# Mutating a nanobody against a Pontibacter cyclase

The surface this nanobody covers on its target, a cyclase from Pontibacter, combines a helical stretch with a neighbouring strand and the loop leading into it. Hydrophobic side chains lie there among polar and charged ones.

Target sequence: MGYLLIRHEVNDFDHWKTAYNEHKGAREKAGLRDLYLLQNKYNHNEVVILFETENDHRAQDFIESEDLKKAMERAGVVGMPEIRMLEGESAHV

Starting nanobody: ELQLVESGGGLVQAGGSLTVSCAASGRRFLLLYKAWSRQAPGKERELVAGIALWDIEEYADTVKGRFTISRDNAKNTLYLQMNSLKPEDTAMYYCAASLGLTLTESDPNTYWGQGTQVTVSG

The predicted pose of the binder on its target:
């Protein structure tokens, strides 16, 4: 099972969240399913998002796309996002 | 598994040019951050040039205008074109890739090649 972790700072979370919700169709086309949307407790403008991914190549194409670059700029993402492509096993804790 | 293999190093006269290459095998390069670093004997490893997501390039001040980083995604290859070479450019040149936007030597998510030697005489 594939996963995608994105971490970035935003200049205004509420504005970002609206843009994030509007961009859901692009994530779905890329095979991404939203699992968690998290904020740093001590800096609410630091956002961490975890997705499940259907396909590594589609996820990578989405990450590299001009559409995502422009979407993040319009949403007020500050600087470059930190991104991890991950795979996992059941931990059965 | 990501493996990085450099090639194209050698001996060159001062003022000359050389291209070094880094081939990635296994998984396709994540287009987060890829870079060339170098280490001369007795010195710390230093960043030479990097290429980040969406093709944002950066260069050490000592190489600006002389070196050009580039990539070919179809071949999973990173290049460094080095022009107007100086004896001070003599070093082992390492290809590096990171799942983050910068290289951190202590980060287990940073991958390094074995290096290719560039020696500039004169």

All structures and changes in binding described here are computed by a model, not measured. Numbering is sequential along each chain, without an antibody scheme.

At the start, the nanobody's CDR1 loop meets target Gln60, Ile83 and Met85, CDR2 lies between the helical stretch and target Met80, and CDR3 reaches target Met80 and Arg84. Each mutant is made from and compared with the baseline, the best nanobody so far.

## Arg28Tyr, Leu53Phe and Trp54Met

What if positions 28 and 53 gain rings while 54 loses its own? Predicted affinity decreases. In the baseline, Arg28 grazes target His57, and Leu53 rests on target Ile63, Glu64 and Met80. Trp54 hydrogen-bonds to the backbone of target Ile63 and Ser65 while nestling against Glu64, Leu68, Lys69, Met72, Met80 and Pro81. The mutant cannot be placed reliably, so its contacts are unknown.

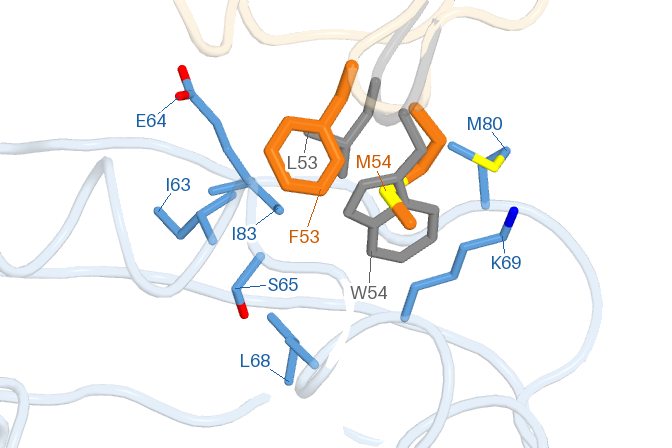
Trp54Met and Leu53Phe are overlaid on the baseline pose, with old side chains gray, new ones orange and target residues, including Ile63, Leu68 and Met80, blue. Here and below, any dashes link polar atoms that lie close in one sampled model; the discussion ignores those that don't recur across predictions.

## Leu31His, Leu53Tyr and Trp54Tyr

How do tyrosines in CDR2 fare alongside a histidine in CDR1? The combination is predicted to be deleterious. Leu31 only brushes target Gln60 and Glu64, so the more engaged Leu53 and Trp54 seem likelier sources of the loss, though no dependable pose confirms this.

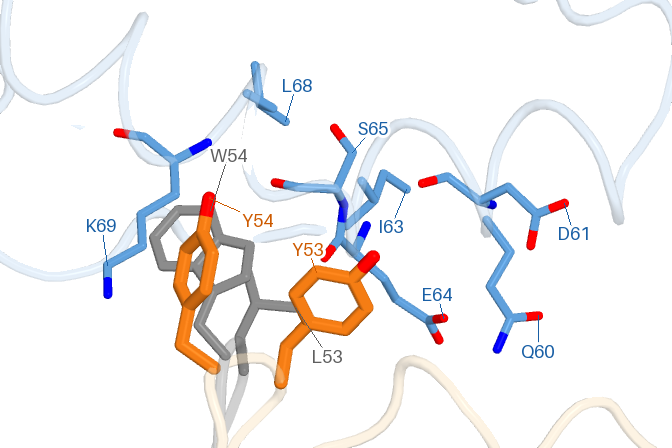
Trp54Tyr and Leu53Tyr are overlaid on the baseline pose near target Ile63, Glu64 and Leu68.

## Leu32Phe and Trp54Arg

What follows from enlarging residue 32 and charging residue 54? The predicted effect is negative. Leu32 normally touches target Ile83, and arginine would bring a charge into Trp54's largely hydrophobic site. Either mutation could be responsible, and the mutant's placement is uncertain.

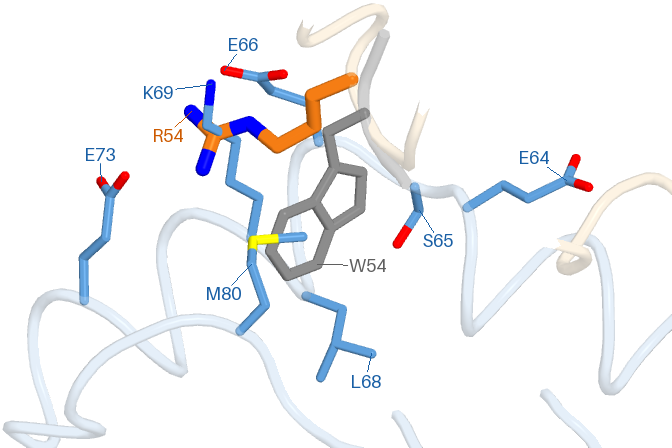
Trp54Arg is overlaid on the baseline pose near target Glu64, Leu68 and Lys69.

## Arg28Gln and Trp54Tyr

How does tyrosine at 54 fare with Leu53 intact and glutamine at 28? Predicted affinity is lower. No trustworthy pose emerges, but Arg28's marginal contact suggests that replacing the tryptophan matters more.

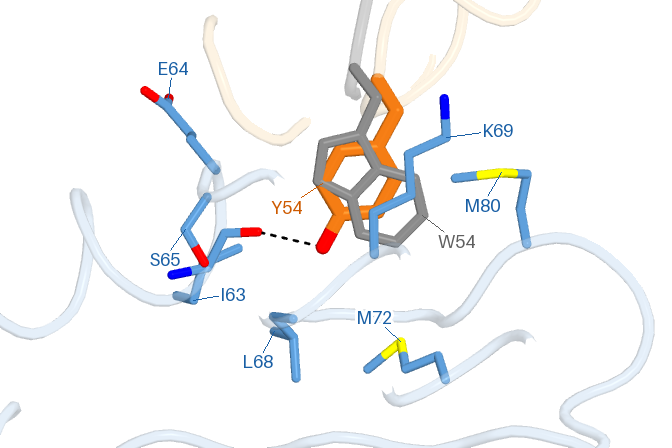
Trp54Tyr appears among target Ile63, Leu68, Met72 and Met80.

## Arg28Asn and Phe29Leu

Does shrinking these CDR1 neighbours matter? The pair is predicted to be neutral, and the baseline stays. Phe29's backbone hydrogen bond to target Gln60 disappears, and neither new residue holds a contact. Binder Leu31 now meets target Met85, which may compensate.

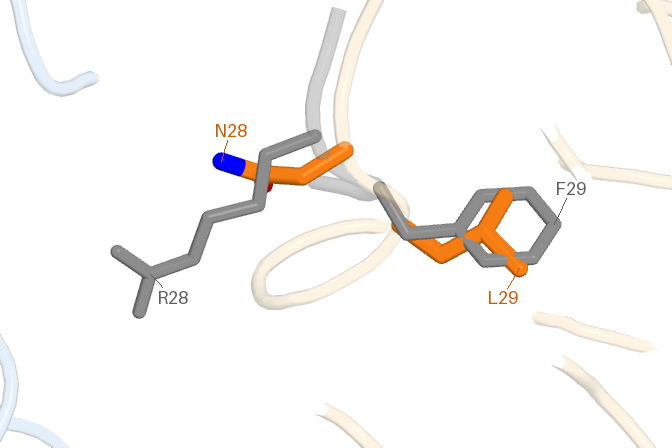
Arg28Asn and Phe29Leu are shown with the old binder overlaid on the new pose and no target residue close enough to draw.

## Phe29Tyr and Leu101Ser

What comes of introducing hydroxyl groups at 29 and 101? Predicted affinity increases, and both mutations enter the baseline. Tyr29 only skims target Gln60, without the earlier backbone bond, and Ser101 sits more lightly on target Met80 than leucine does. The gain may be indirect: binder Arg28 now hydrogen-bonds to target Gln60, and binder Leu30 reaches target Ile63.

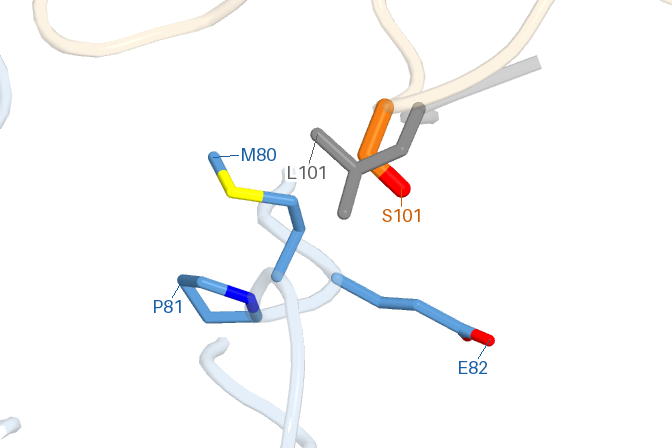
Leu101Ser appears beside target Met80, Pro81 and Glu82.

## Arg28Ser and Leu30Ser

What do serines do at these CDR1 positions? They are predicted to be damaging. Arg28's contacts vanish, including its salt bridges to target Asp61 and Glu64. Ser30 hydrogen-bonds to target Gln60 and Glu64 but gives up leucine's packing, which extends to Ile63 and Met85. Binder Trp54 also loses its bond to target Ser65, and new packing by binder Leu31 apparently cannot make up the difference.

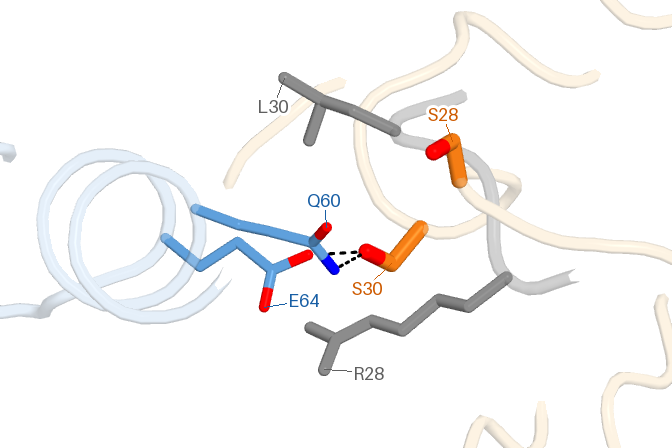
Leu30Ser and Arg28Ser appear near target Gln60 and Glu64, with the old binder overlaid on the new pose.

## Leu30Gly and Leu31Ile

What if residue 30 loses its side chain and 31 becomes isoleucine? This is predicted to be beneficial, and the mutant becomes the baseline. Leu30's packing goes, but the backbones of Gly30 and the previously unengaged residue 31 hydrogen-bond to target Gln60. Glycine's flexibility may let the loop settle differently.

Elsewhere, binder Tyr29 gains packing against target Asp56 and His57, and binder Ser101 bonds to the backbone of target Pro81. Binder Arg28 gives up its hydrogen bond and salt bridges.

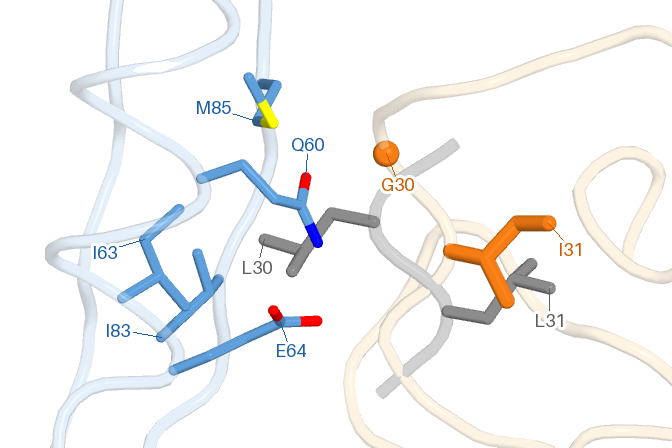
Leu30Gly and Leu31Ile appear near target Gln60, Ile63 and Met85.

## Trp54Ile and Gly100Trp

What happens when tryptophan leaves CDR2 and appears in CDR3? Predicted affinity decreases sharply. Isoleucine cannot donate the indole's hydrogen bond, and a bulky residue 100 might crowd target Ile83 and Arg84, which glycine just brushes. Without a reliable pose, both explanations remain inferences.

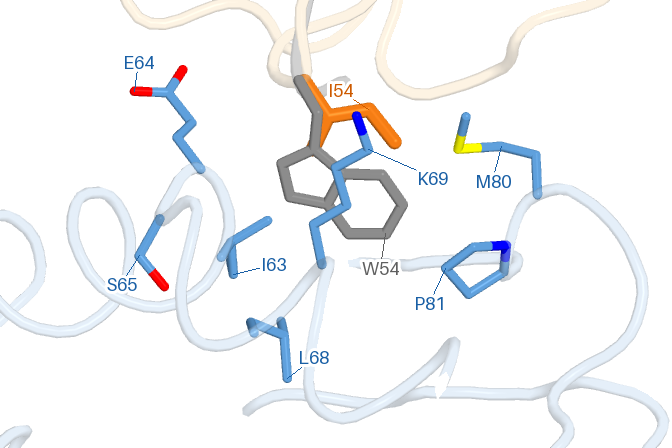
Trp54Ile is overlaid on the baseline pose near target Ile63, Leu68 and Met80.

## Tyr33Ser, Thr104Val and Pro108Arg

How does this trio across CDR1 and CDR3 fare? The predicted effect is positive, and all three are carried forward. None of these positions contacts the target consistently before or after, so direct contacts do not explain the result. The loops may shift subtly, since binder Leu32 gains packing against target Ile63, as do binder Ile56 and Ser101 against target Met80.

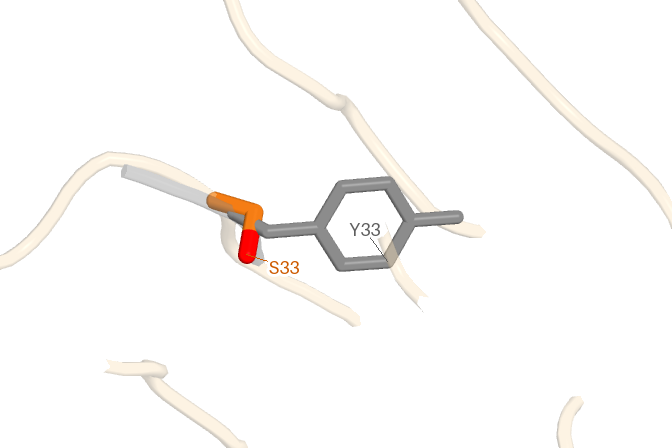
Tyr33Ser is shown with no target residue close enough to draw.

## Ala52Asn and Ser101Leu

What if leucine returns to 101, with asparagine at 52? The pair is predicted to be strongly deleterious. Residue 52 grazes target Met80 either way. Leu101 lies against target Met80, Pro81 and Ile83 but lacks serine's bond to the Pro81 backbone. Binder Leu32, Leu53 and Trp54 each lose some packing, suggesting that the added bulk disturbs the fit.

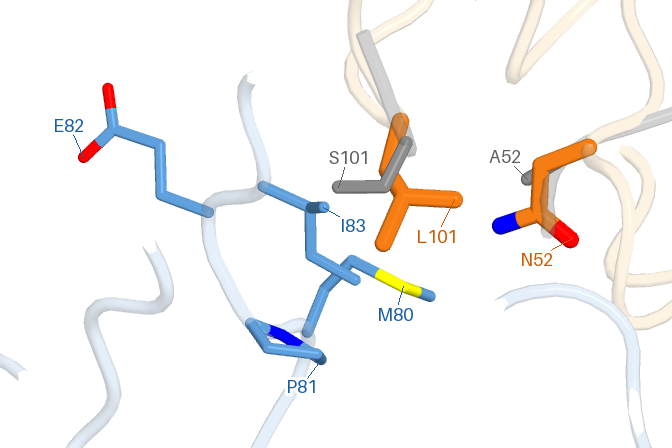
Ser101Leu and Ala52Asn appear beside target Met80, Pro81 and Ile83.

## Leu53Val and Asn109Phe

What is the effect of a shorter residue 53 and an aromatic 109? Predicted affinity is much lower. Valine keeps contact with target Met80 but no longer reaches Ile63 or Glu64. Phe109 loses asparagine's faint contact with target Arg84, and binder Glu105's salt bridge to that arginine also breaks. Both sites may contribute.

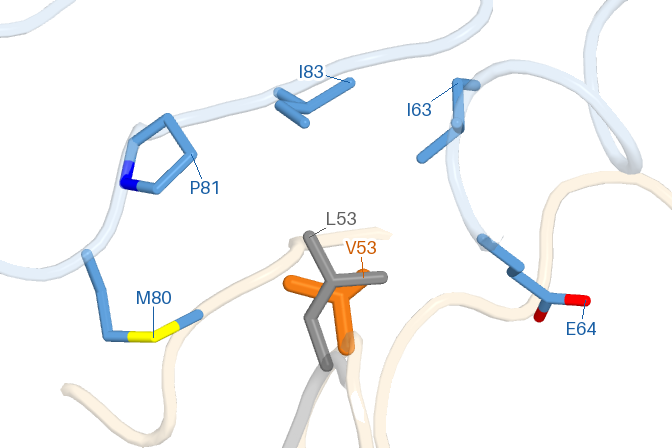
Leu53Val appears near target Ile63, Glu64 and Met80.

## Tyr29Phe and Ser101Val

How does the baseline respond to nonpolar residues at 29 and 101? The predicted effect is strongly negative. Phe29 loses tyrosine's contacts with target Asp56, His57 and Gln60, while Val101 keeps neither serine's packing nor its hydrogen bond. The CDR1 backbone bonds to target Gln60 also go, although binder Ile31 gains packing. The hydroxyls may help position the loops, but their roles cannot be separated.

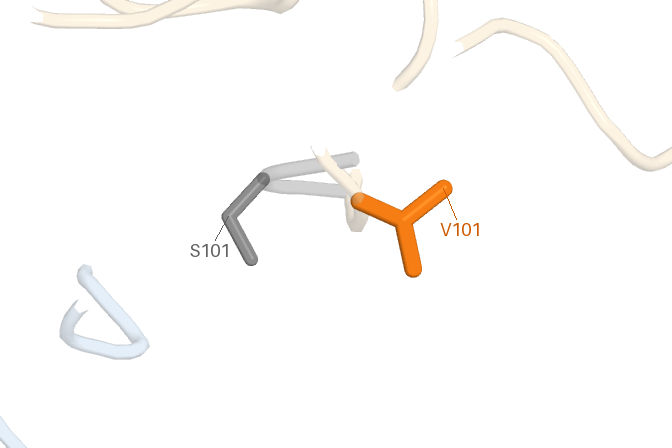
Ser101Val is shown with the old binder overlaid on the new pose and no target residue close enough to draw.

## Glu105Val and Asn109Ala

What if these polar CDR3 residues turn hydrophobic? Predicted affinity decreases greatly. Neither replacement engages target Arg84, and binder Ser101 slips off target Met80. Losing Glu105's salt bridge is a plausible cause, since valine cannot pair with arginine's charge.

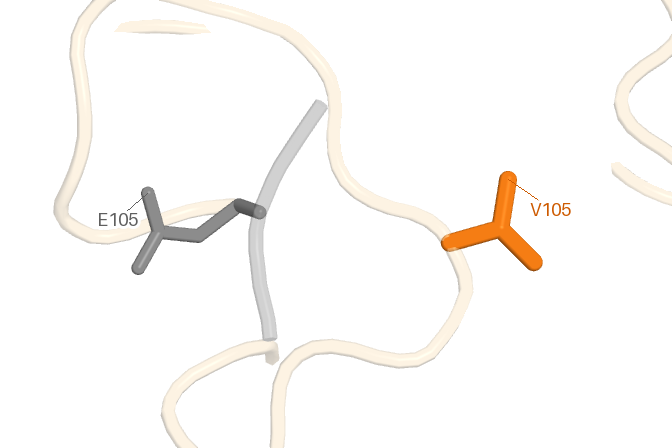
Glu105Val is shown with the old binder overlaid on the new pose and no target residue within drawing range.

## Trp54Tyr and Leu99Glu

How does tyrosine at 54 combine with an acid at 99, near target Arg84? This mutant is predicted to be highly damaging. Glu99 keeps the backbone bond to target Arg84 without adding a salt bridge. Tyr54 still bonds to target Ile63 and touches Lys69 and Met72, but loses Ser65, Glu64, Leu68, Met80 and Pro81, probably because its ring is smaller. Binder Tyr29 also loses its packing, while binder Arg28 regains its salt bridges.

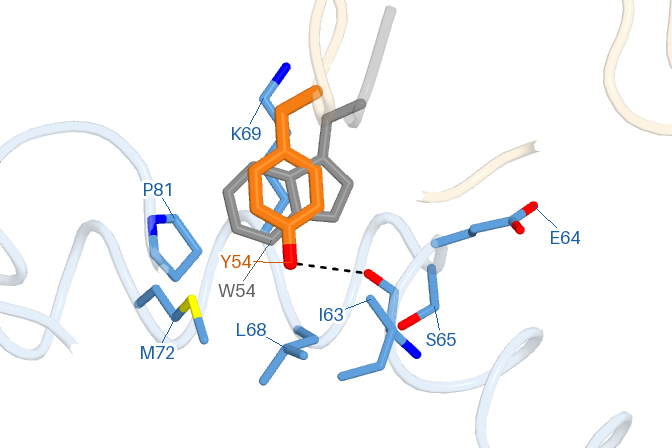
Trp54Tyr appears among target Ile63, Ser65, Lys69 and Met72.

## Trp54Tyr and Leu99Gln

And what if that tyrosine comes with uncharged glutamine at 99? Predicted affinity is far lower than the baseline's. Gln99 loses the backbone bond to target Arg84. Tyr54 retains target Pro81 this time but still misses Ser65, Glu64, Leu68 and Met80, and CDR1 shifts as before. The shared tyrosine is a likely cause, although both mutants also remove Leu99.

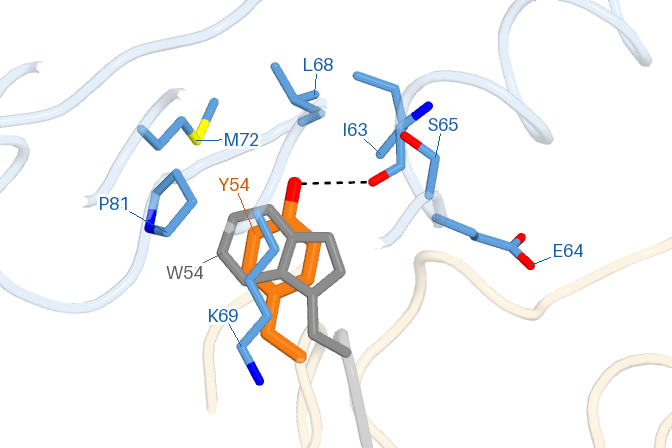
Trp54Tyr appears among target Ile63, Lys69, Met72 and Pro81.

## What this target wants from a binder

The best design carries Phe29Tyr, Leu30Gly, Leu31Ile, Tyr33Ser, Leu101Ser, Thr104Val and Pro108Arg. Its predicted affinity is far higher than the starting nanobody's, and its interface is modelled with confidence.

Final nanobody: ELQLVESGGGLVQAGGSLTVSCAASGRRYGILSKAWSRQAPGKERELVAGIALWDIEEYADTVKGRFTISRDNAKNTLYLQMNSLKPEDTAMYYCAASLGSTLVESDRNTYWGQGTQVTVSG

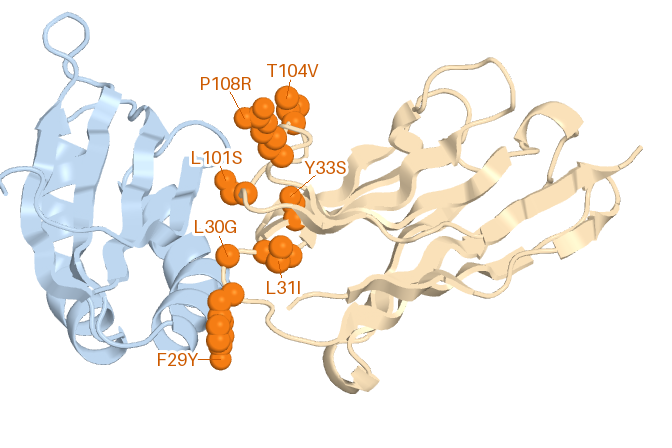
The final complex shows the target in pale blue and the binder in pale orange, with side chains that differ from the start as orange spheres.

Because mutations always come in groups, preferences at single positions are inferred. In CDR2, the predictions favor Trp54, whose broad ring both packs and donates a hydrogen bond, and Leu53, long enough to span target Ile63 and Met80. Binder Ile56 adds packing against that methionine.

In CDR1, they favor Tyr29 against target Asp56 and His57, a Gly30–Ile31 backbone that bonds to target Gln60, and hydrophobic Leu32 against target Ile63 and Ile83. In CDR3, they favor small, polar Ser101 at the backbone of target Pro81, with acidic Glu105 and the Leu99 backbone engaging target Arg84.

The predictions disfavor combinations that replace Trp54 or Leu53, put a hydrophobic residue at 101, or remove the charge at 105.